# Designing a minibinder for a DUF4864 protein

The target is a DUF4864 domain-containing protein from Lichenihabitantaceae.

Target sequence: MADGDAPDAAAQTAIQSVITQQLNALQSEDGTTAESFASPGIKEKFPDPGAFMSMVHQSYSALVHPKSTHFGDLSQTALGLVQKMTIVDSKGGVWTAAYTMTQVDGQWRISGCFMLKSEAVEA

Starting binder: QLSAAEFIRKLDVEKGIFDLGDEEQDLLVRFLEEVFPDEFERIARELERALRRMSSGSRETRRLRRFLRRLRRAVRRRRRRR

Folding the sequences together gives this model.
């Protein structure tokens, strides 16, 4: 199967479902379930679900109790397929998350997450 | 808020970016420009500031400086297009 530049609506729905389920697991502090949606590479780096949750709290805390999340573009990038998501964190900060996605045995999995807080822009 | 050093170190933990060759690091820089276009120049500035505060000669400093040079080239290309 070829990886196209613009995946179809079924792939988009499946990808967004995977990300949503991981977010729900993070809110429940369920590291085992949250990590089940990650690629083998992430599981190798964080084989202990507790260590995975600690890393999330240290580096991705805006994902744990956001005020809102809104999916953006799903597009092919230089590093592969990316689902963007805008997050409003609990203090009103705005972040862009970029989830890199891969398939493992036909199932979508999160292979990484790049997250930066946006600067306030009033233009 | 993440410092530039923490952002790049997180990328290295998750992706092993400093084990990648030059071409792969160039792809990572293009990826960051594609995904974070409004923050891309800020990432470069913050990394530069962080490097000025770090001990010279360390492995981490050398790895980050190499990556910063790639970021700076991308910033210059982007500015010429604007």
């Amino acid at each position: 199967m070829a990886d196209g530049d613009a995946p179809d609506a079924a792939a988009q729905t499946a990808i967004q479902s995977v990300i949503t389920q991981q977010l729900n697991a993070l809110q429940s502090e369920d590291g085992t379930t949250a990590e089940s949606f990650a690629s083998p590479g992430i599981k190798e780096k964080f084989p202990d679900p507790g260590a995975f949750m600690s890393m999330v709290h240290q580096s991705y805390s805006a994902l744990v109790h956001p005020k809102s999340t809104h999916f953006g573009d799903l597009s092919q990038t230089a590093l592969g397929l990316v689902q963007k998501m805008t997050i409003v964190d609990s203090k009103g900060g705005v972040w862009t998350a970029a989830y890199t996605m891969t398939q493992v045995d036909g199932q979508w999995r999160i292979s990484g997450c790049f997250m930066l807080k946006s600067e306030a822009v009033e233009a | 808020q993440l410092s530039a050093a923490e952002f790049i170190r997180k990328l290295d933990v998750e992706k092993g970016i400093f084990d990648l060759g030059d071409e792969e690091q160039d792809l990572l820089v293009r990826f960051l420009e594609e995904v974070f276009p409004d923050e891309f120049e800020r990432i470069a500035r913050e990394l530069e500031r962080a490097l000025r505060r770090m001990s010279s000669g360390s492995r981490e400093t050398r790895r980050l400086r190499r990556f910063l040079r790639r970021l700076r080239r991308a910033v210059r290309r982007r500015r010429r297009r604007r």

All structures and effects on binding described here are predicted by computer, not measured in a laboratory.

## Helix 2 and its neighbors

The binder's E34 rests against the target's T77 and hydrogen-bonds to the backbone of A78, so what does E34L do? It is expected to hurt badly. The mutant has no reliable binding position, perhaps because leucine cannot supply that hydrogen bond.

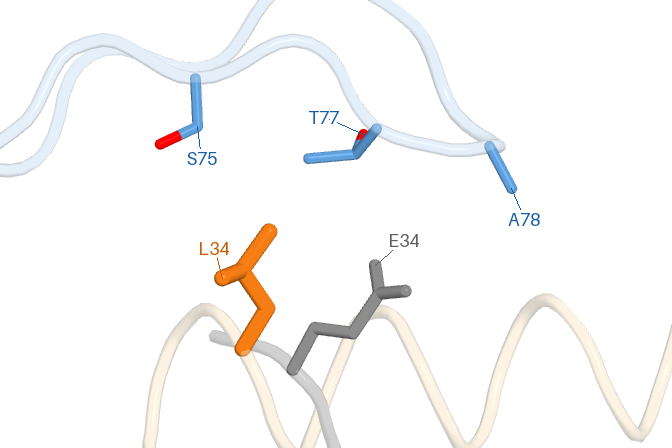
E34L beside target S75, T77 and A78, with the old side chain gray, the new one orange and target residues blue. These views use one predicted model apiece and draw its polar contacts as dashes; the description keeps to bonds found in a majority of the models.

What if E34Y comes with L27D, at a residue grazing target A78, and F36Y, at a loop residue lying on target T96, F114, M115 and L116? Little change is expected, and the starting binder remains the working design. Y34 hydrogen-bonds to target S75, D27 meets A78, and Y36 bonds to the backbone of T96, F114 and L116. These gains may offset losses, including binder V35's bond to target K84.

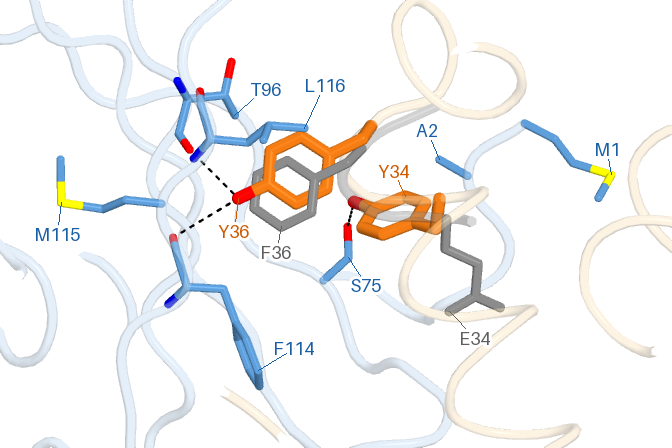
F36Y and E34Y with target S75, T96, F114, M115 and L116.

How does F36M fare at that same loop, alongside L27V and L28V, where the leucines skim target A78 and L79? The trio is expected to hurt severely, and no dependable complex emerges. Losing the aromatic ring could be responsible, but so could the valines, which suit helices poorly.

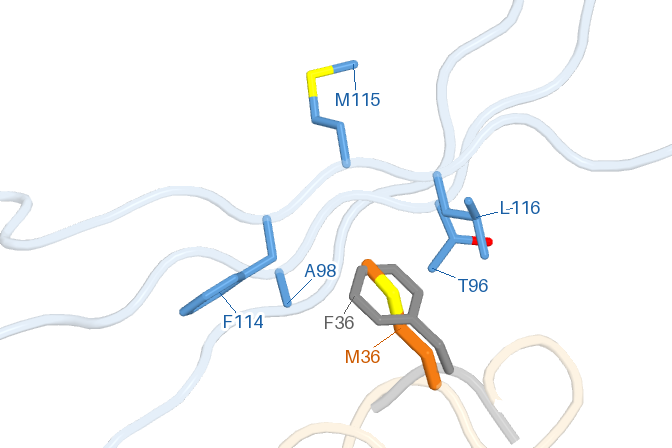
F36M with target T96, A98, F114, M115 and L116.

On the binder's helix 1, L11 leans on target F114, so what follows from L11A? The expected effect is negligible, and the substitution is not kept. Alanine makes no steady target contact, suggesting that the leucine's contribution is dispensable.

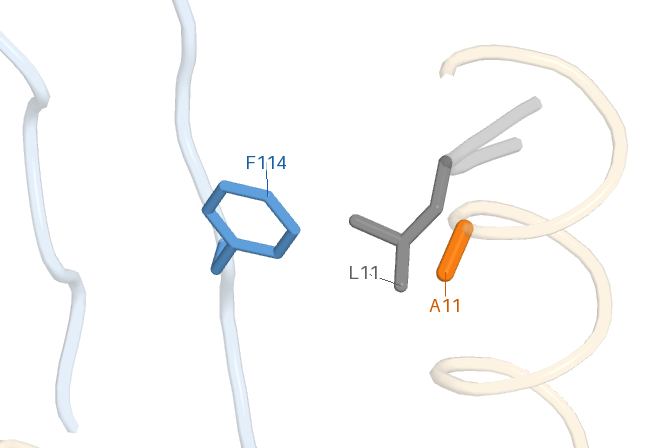
L11A next to target F114.

Binder F31 nestles among target T77, L79, V82, T100 and F114, while K15 touches F114 and R30 brushes A78. What comes of combining K15R, R30V and F31Y? This is expected to hurt greatly, leaving the binder's placement uncertain. A hydroxyl may fit poorly in F31's largely nonpolar site, though the other substitutions could share the blame.

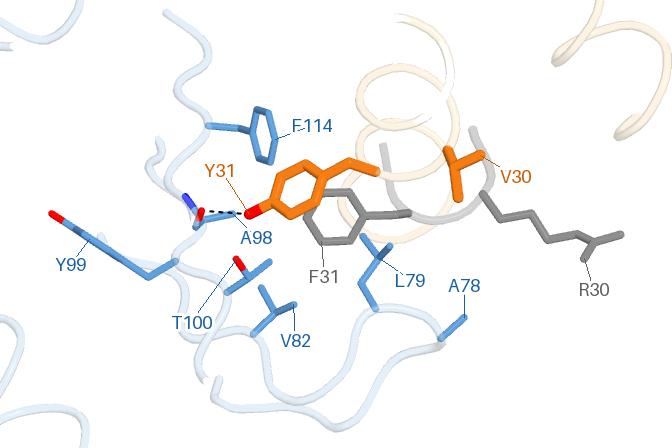
F31Y and R30V with target A78, L79, V82, T100 and F114.

## Helix 1 and the patch around target F114

What happens with K10Q, where the binder's lysine lies against target S59 and Y60 and hydrogen-bonds to the S59 backbone? The substitution is expected to help, and this mutant becomes the working design. Q10 keeps that bond and adds one to the backbone of target M115, while binder V13 gains contact with target M55. An amide can both donate and accept hydrogen bonds, which probably suits it to bridging these stretches of backbone.

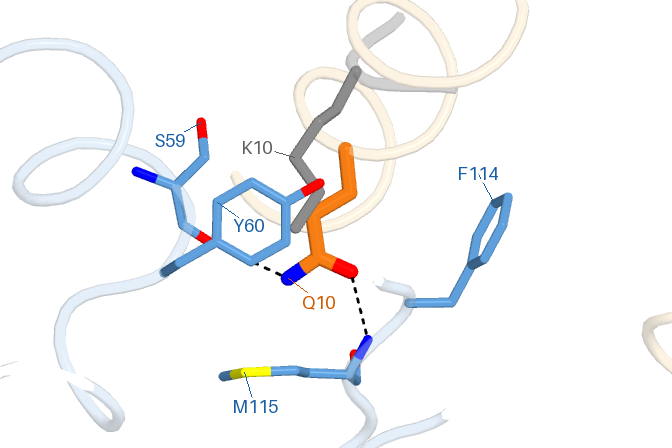
K10Q with target S59, Y60, F114 and M115.

With Q10 bridging target S59 and M115, what do Q10S, F7Y and F31L do together, given that F7 grazes M115 and F31 sits by L79 and V82? They are expected to hurt sharply, with no convincing bound arrangement. Serine is probably too short for the bridge, and leucine lacks F31's flat surface, but the effects cannot be separated.

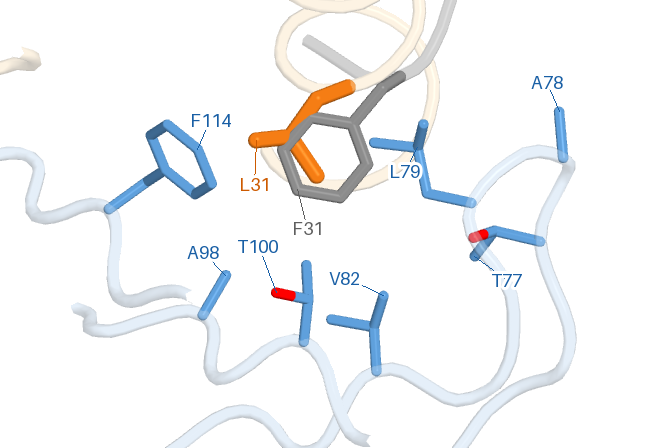
F31L with target T77, L79, V82, T100 and F114.

How about F31Y in that site with Q1R and I43V, where binder Q1 skims target K117 and I43 rests on L116? The combination is expected to hurt. V43 still reaches L116 and R1 has no steady partner, while Y31 keeps L79 and V82 but loses T77, T100 and F114. A poorly seated tyrosine is a plausible cause.

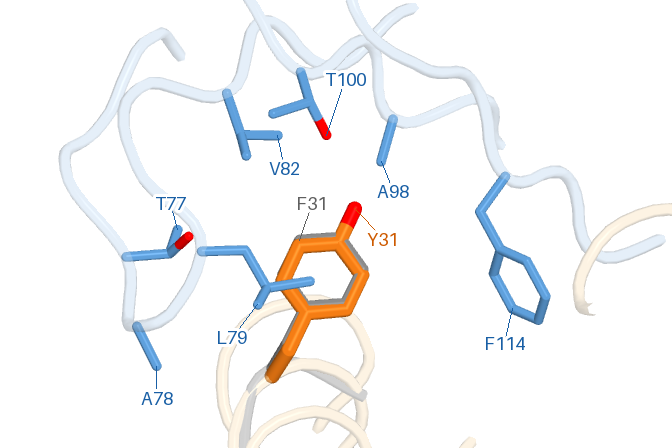
F31Y with target T77, L79, V82, T100 and F114.

Binder E14 hydrogen-bonds to target Y60 and the C113 backbone and lies along G112 to F114, while L2 touches L116 and L27 brushes A78 and L79. What is the effect of L2F, E14N and L27R? Together they are expected to help, and all three enter the working design. N14 preserves both hydrogen bonds, and F2 and R27 keep their predecessors' partners. A neutral amide may be easier to bury than a carboxylate, though no substitution can be credited alone.

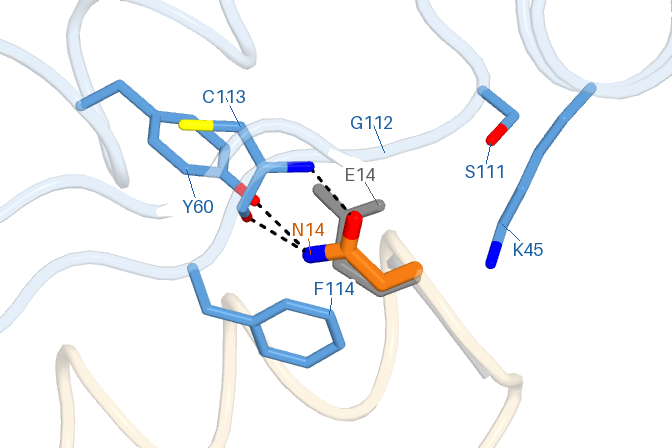
E14N with target Y60, G112, C113 and F114.

## The rim near target A78 and Q58

What of Q1I, R9P and E34K, replacing binder residues that respectively graze target K117, bond to the Q58 backbone and bond to the A78 backbone? The set is expected to hurt. I1 still barely reaches K117, P9 loses Q58, and K34 bonds to the backbone of Q76 instead. Proline may disturb helix 1, and the charge reversal at position 34 may also matter.

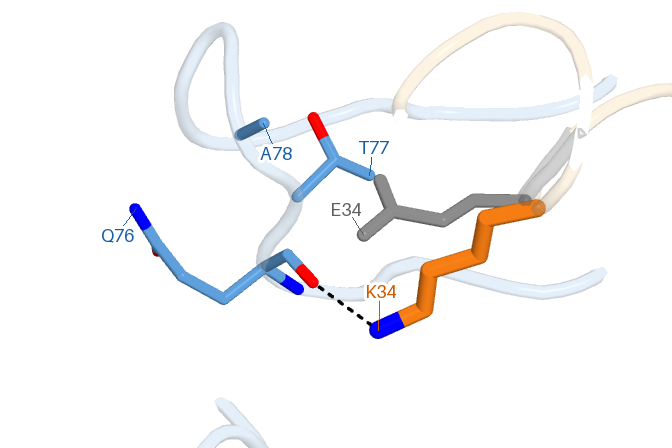
E34K with target Q76, T77 and A78.

Just inside this rim, how does F31W alone change things among target T77, L79, V82, T100 and F114? Tryptophan is expected to hurt. It keeps most of that packing and hydrogen-bonds to T77, but binder K15 loses target L79 and binder L28 loses F114. The larger ring may be nudging its neighbors away.

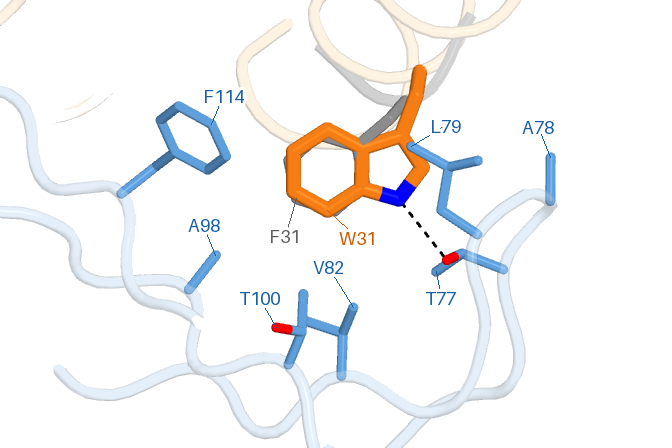
F31W with target T77, L79, V82, T100 and F114.

Binder R27 only brushes target A78 and L79, so what does R27Y bring? This mutant is expected to hurt binding. Tyrosine makes the same faint contacts, so they do not explain the difference.

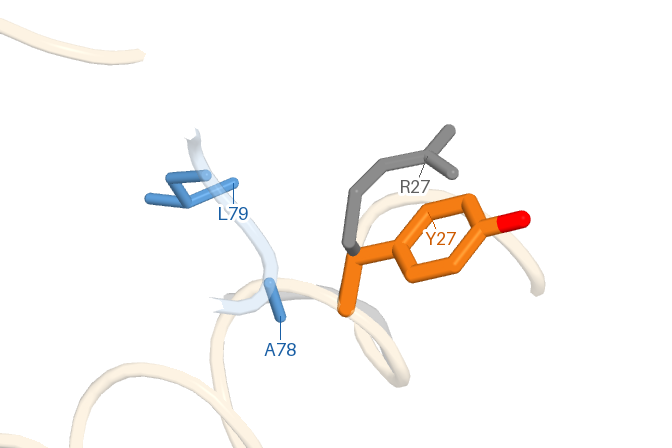
R27Y beside target A78 and L79.

What happens when E34Q, at the contact with target T77 and A78, joins Q1S near target K117 and K15H against L79? Binding is expected to stay much the same, so the working design stands. S1 still skims K117, H15 adds target F114, and Q34 retains glutamate's contacts. The hydrogen bond at position 34 may therefore matter more than the negative charge.

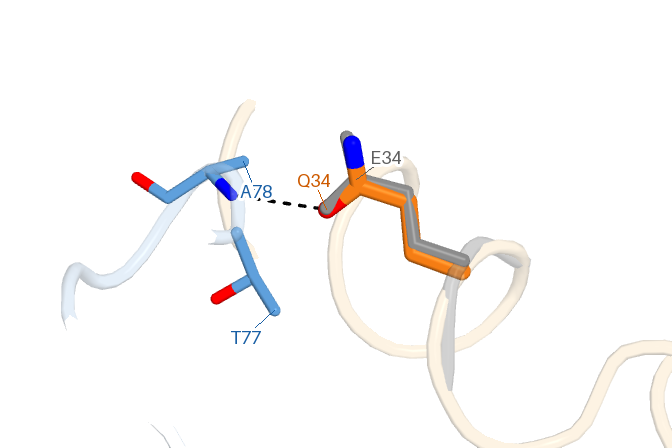
E34Q with target T77 and A78.

And if the binder takes R9Y, R30W and E34I, where R9 bonds to target Q58, R30 grazes A78 and E34 bonds to it? That is expected to hurt heavily, and no trustworthy docking appears. Isoleucine, like leucine earlier, cannot hydrogen-bond through its side chain, though the new aromatic rings may contribute.

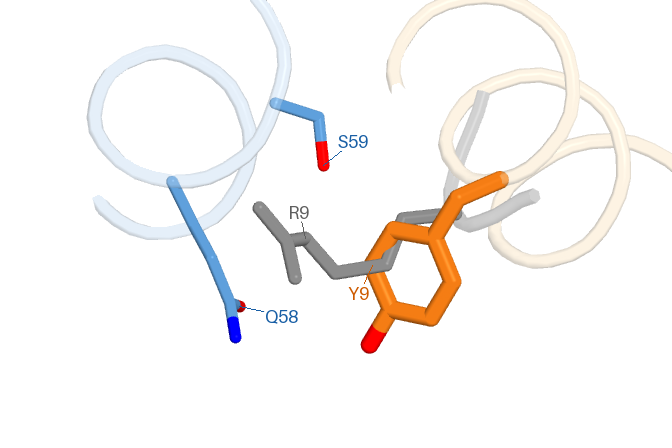
R9Y, overlaid on the working design's pose, with target Q58 and S59.

## Contacts along target L116 and S59

Binder F36 covers target T96, F114 and L116, F31 adjoins L79 and V82, and Q1 skims K117. How do Q1Y, F31Y and F36N fare? They are expected to hurt a great deal, with no credible complex. Added polarity at both phenylalanine sites may weaken the nonpolar packing, though the individual effects are unresolved.

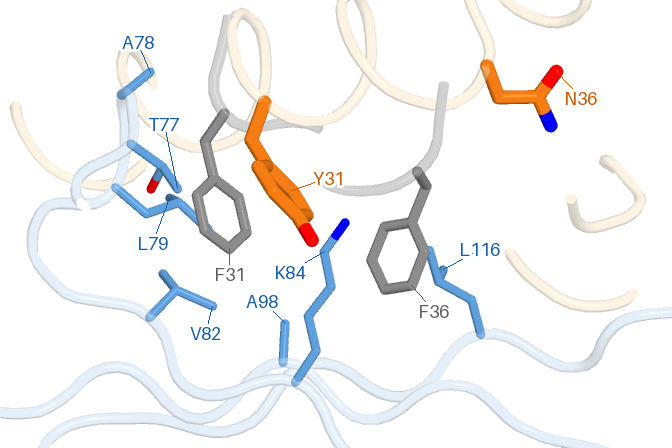
F31Y and F36N with target L79, V82, K84, A98 and L116.

What about E6L, F18E and E39Q, where binder E6 touches target S59, F18 has no steady target contact and E39 rests on L116? These are expected to help and are carried into the working design. L6 keeps S59 and reaches target W95, Q39 stays on L116, and E18 remains unengaged. Leucine against tryptophan is a plausible gain, as is shedding a possibly exposed phenylalanine, but neither is tested alone.

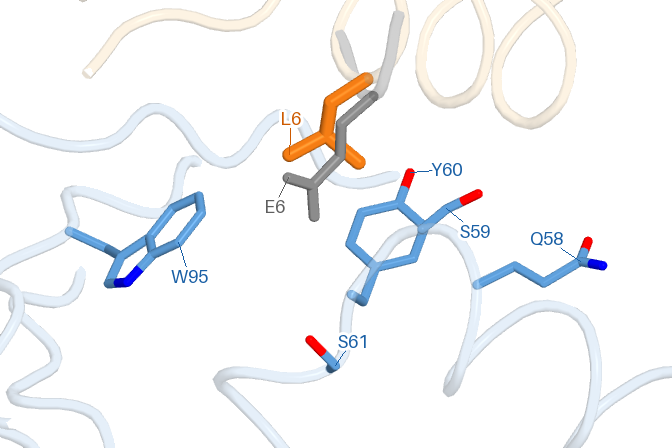
E6L with target Q58, S59, Y60 and W95.

Binder R9 bonds to target Q58, N14 bonds to Y60 and C113, and R42 forms a salt bridge with E119. What results from R9A, N14H and R42S? The mutant is expected to hurt binding and is set aside. H14 still lies on target G112 and F114, but all those polar links vanish, as does binder V13's backbone bond to target K45. Their combined loss probably accounts for the decline.

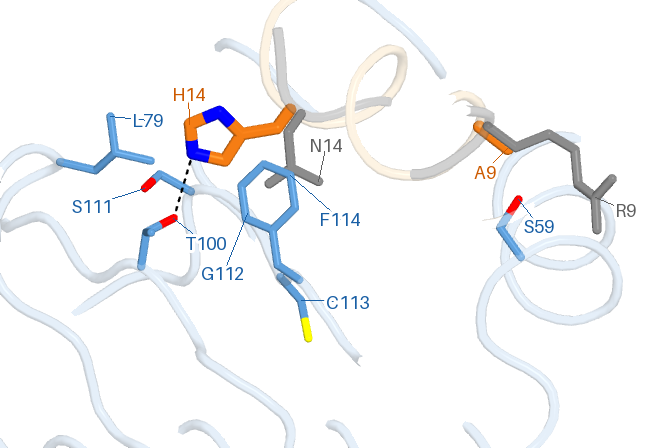
N14H and R9A with target S59, G112, C113 and F114.

## What this target wants from a binder

The best design carries L2F, E6L, K10Q, E14N, F18E, L27R and E39Q, and is predicted to bind far better than the starting binder.

Final binder: QFSAALFIRQLDVNKGIEDLGDEEQDRLVRFLEEVFPDQFERIARELERALRRMSSGSRETRRLRRFLRRLRRAVRRRRRRR

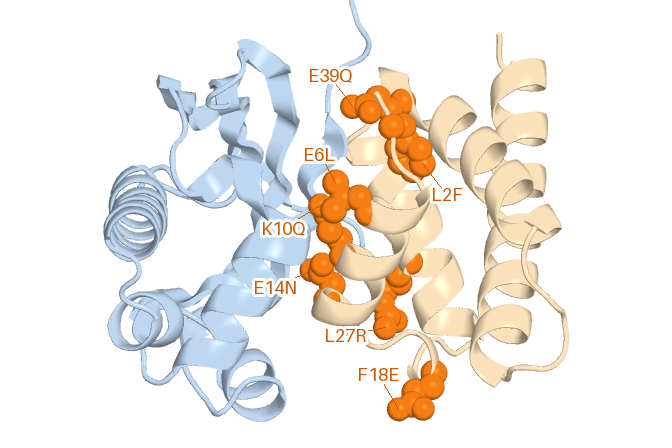
The whole final complex, with the target pale blue, the binder pale orange and side chains that differ from the start as orange spheres.

The predictions favor an aromatic core around target F114. Binder position 31 does best as phenylalanine against target L79, V82 and F114. Position 36 seems to want a ring over target T96, A98 and L116, with tyrosine tolerated in one combination. Binder F2, Q39 and I43 also cover L116, and L6 meets target W95.

Around that core, the predictions favor well-placed polar groups. The clearest gain is glutamine at binder position 10, linking the target's S59 and M115 backbones. Asparagine at 14 bonds to target Y60 and C113, and glutamate or glutamine at 34 bonds to A78. Binder R9 and R42, reaching target Q58 and E119, appear worth keeping, whereas position 11 can shrink to alanine.

The modelled outcomes argue against leucine at binder position 34, tryptophan at 31 and tyrosine in place of R27. With less certainty, since they come only in combinations, they also discourage other replacements for F31, nonaromatic residues at 36, isoleucine at 34 and proline at 9.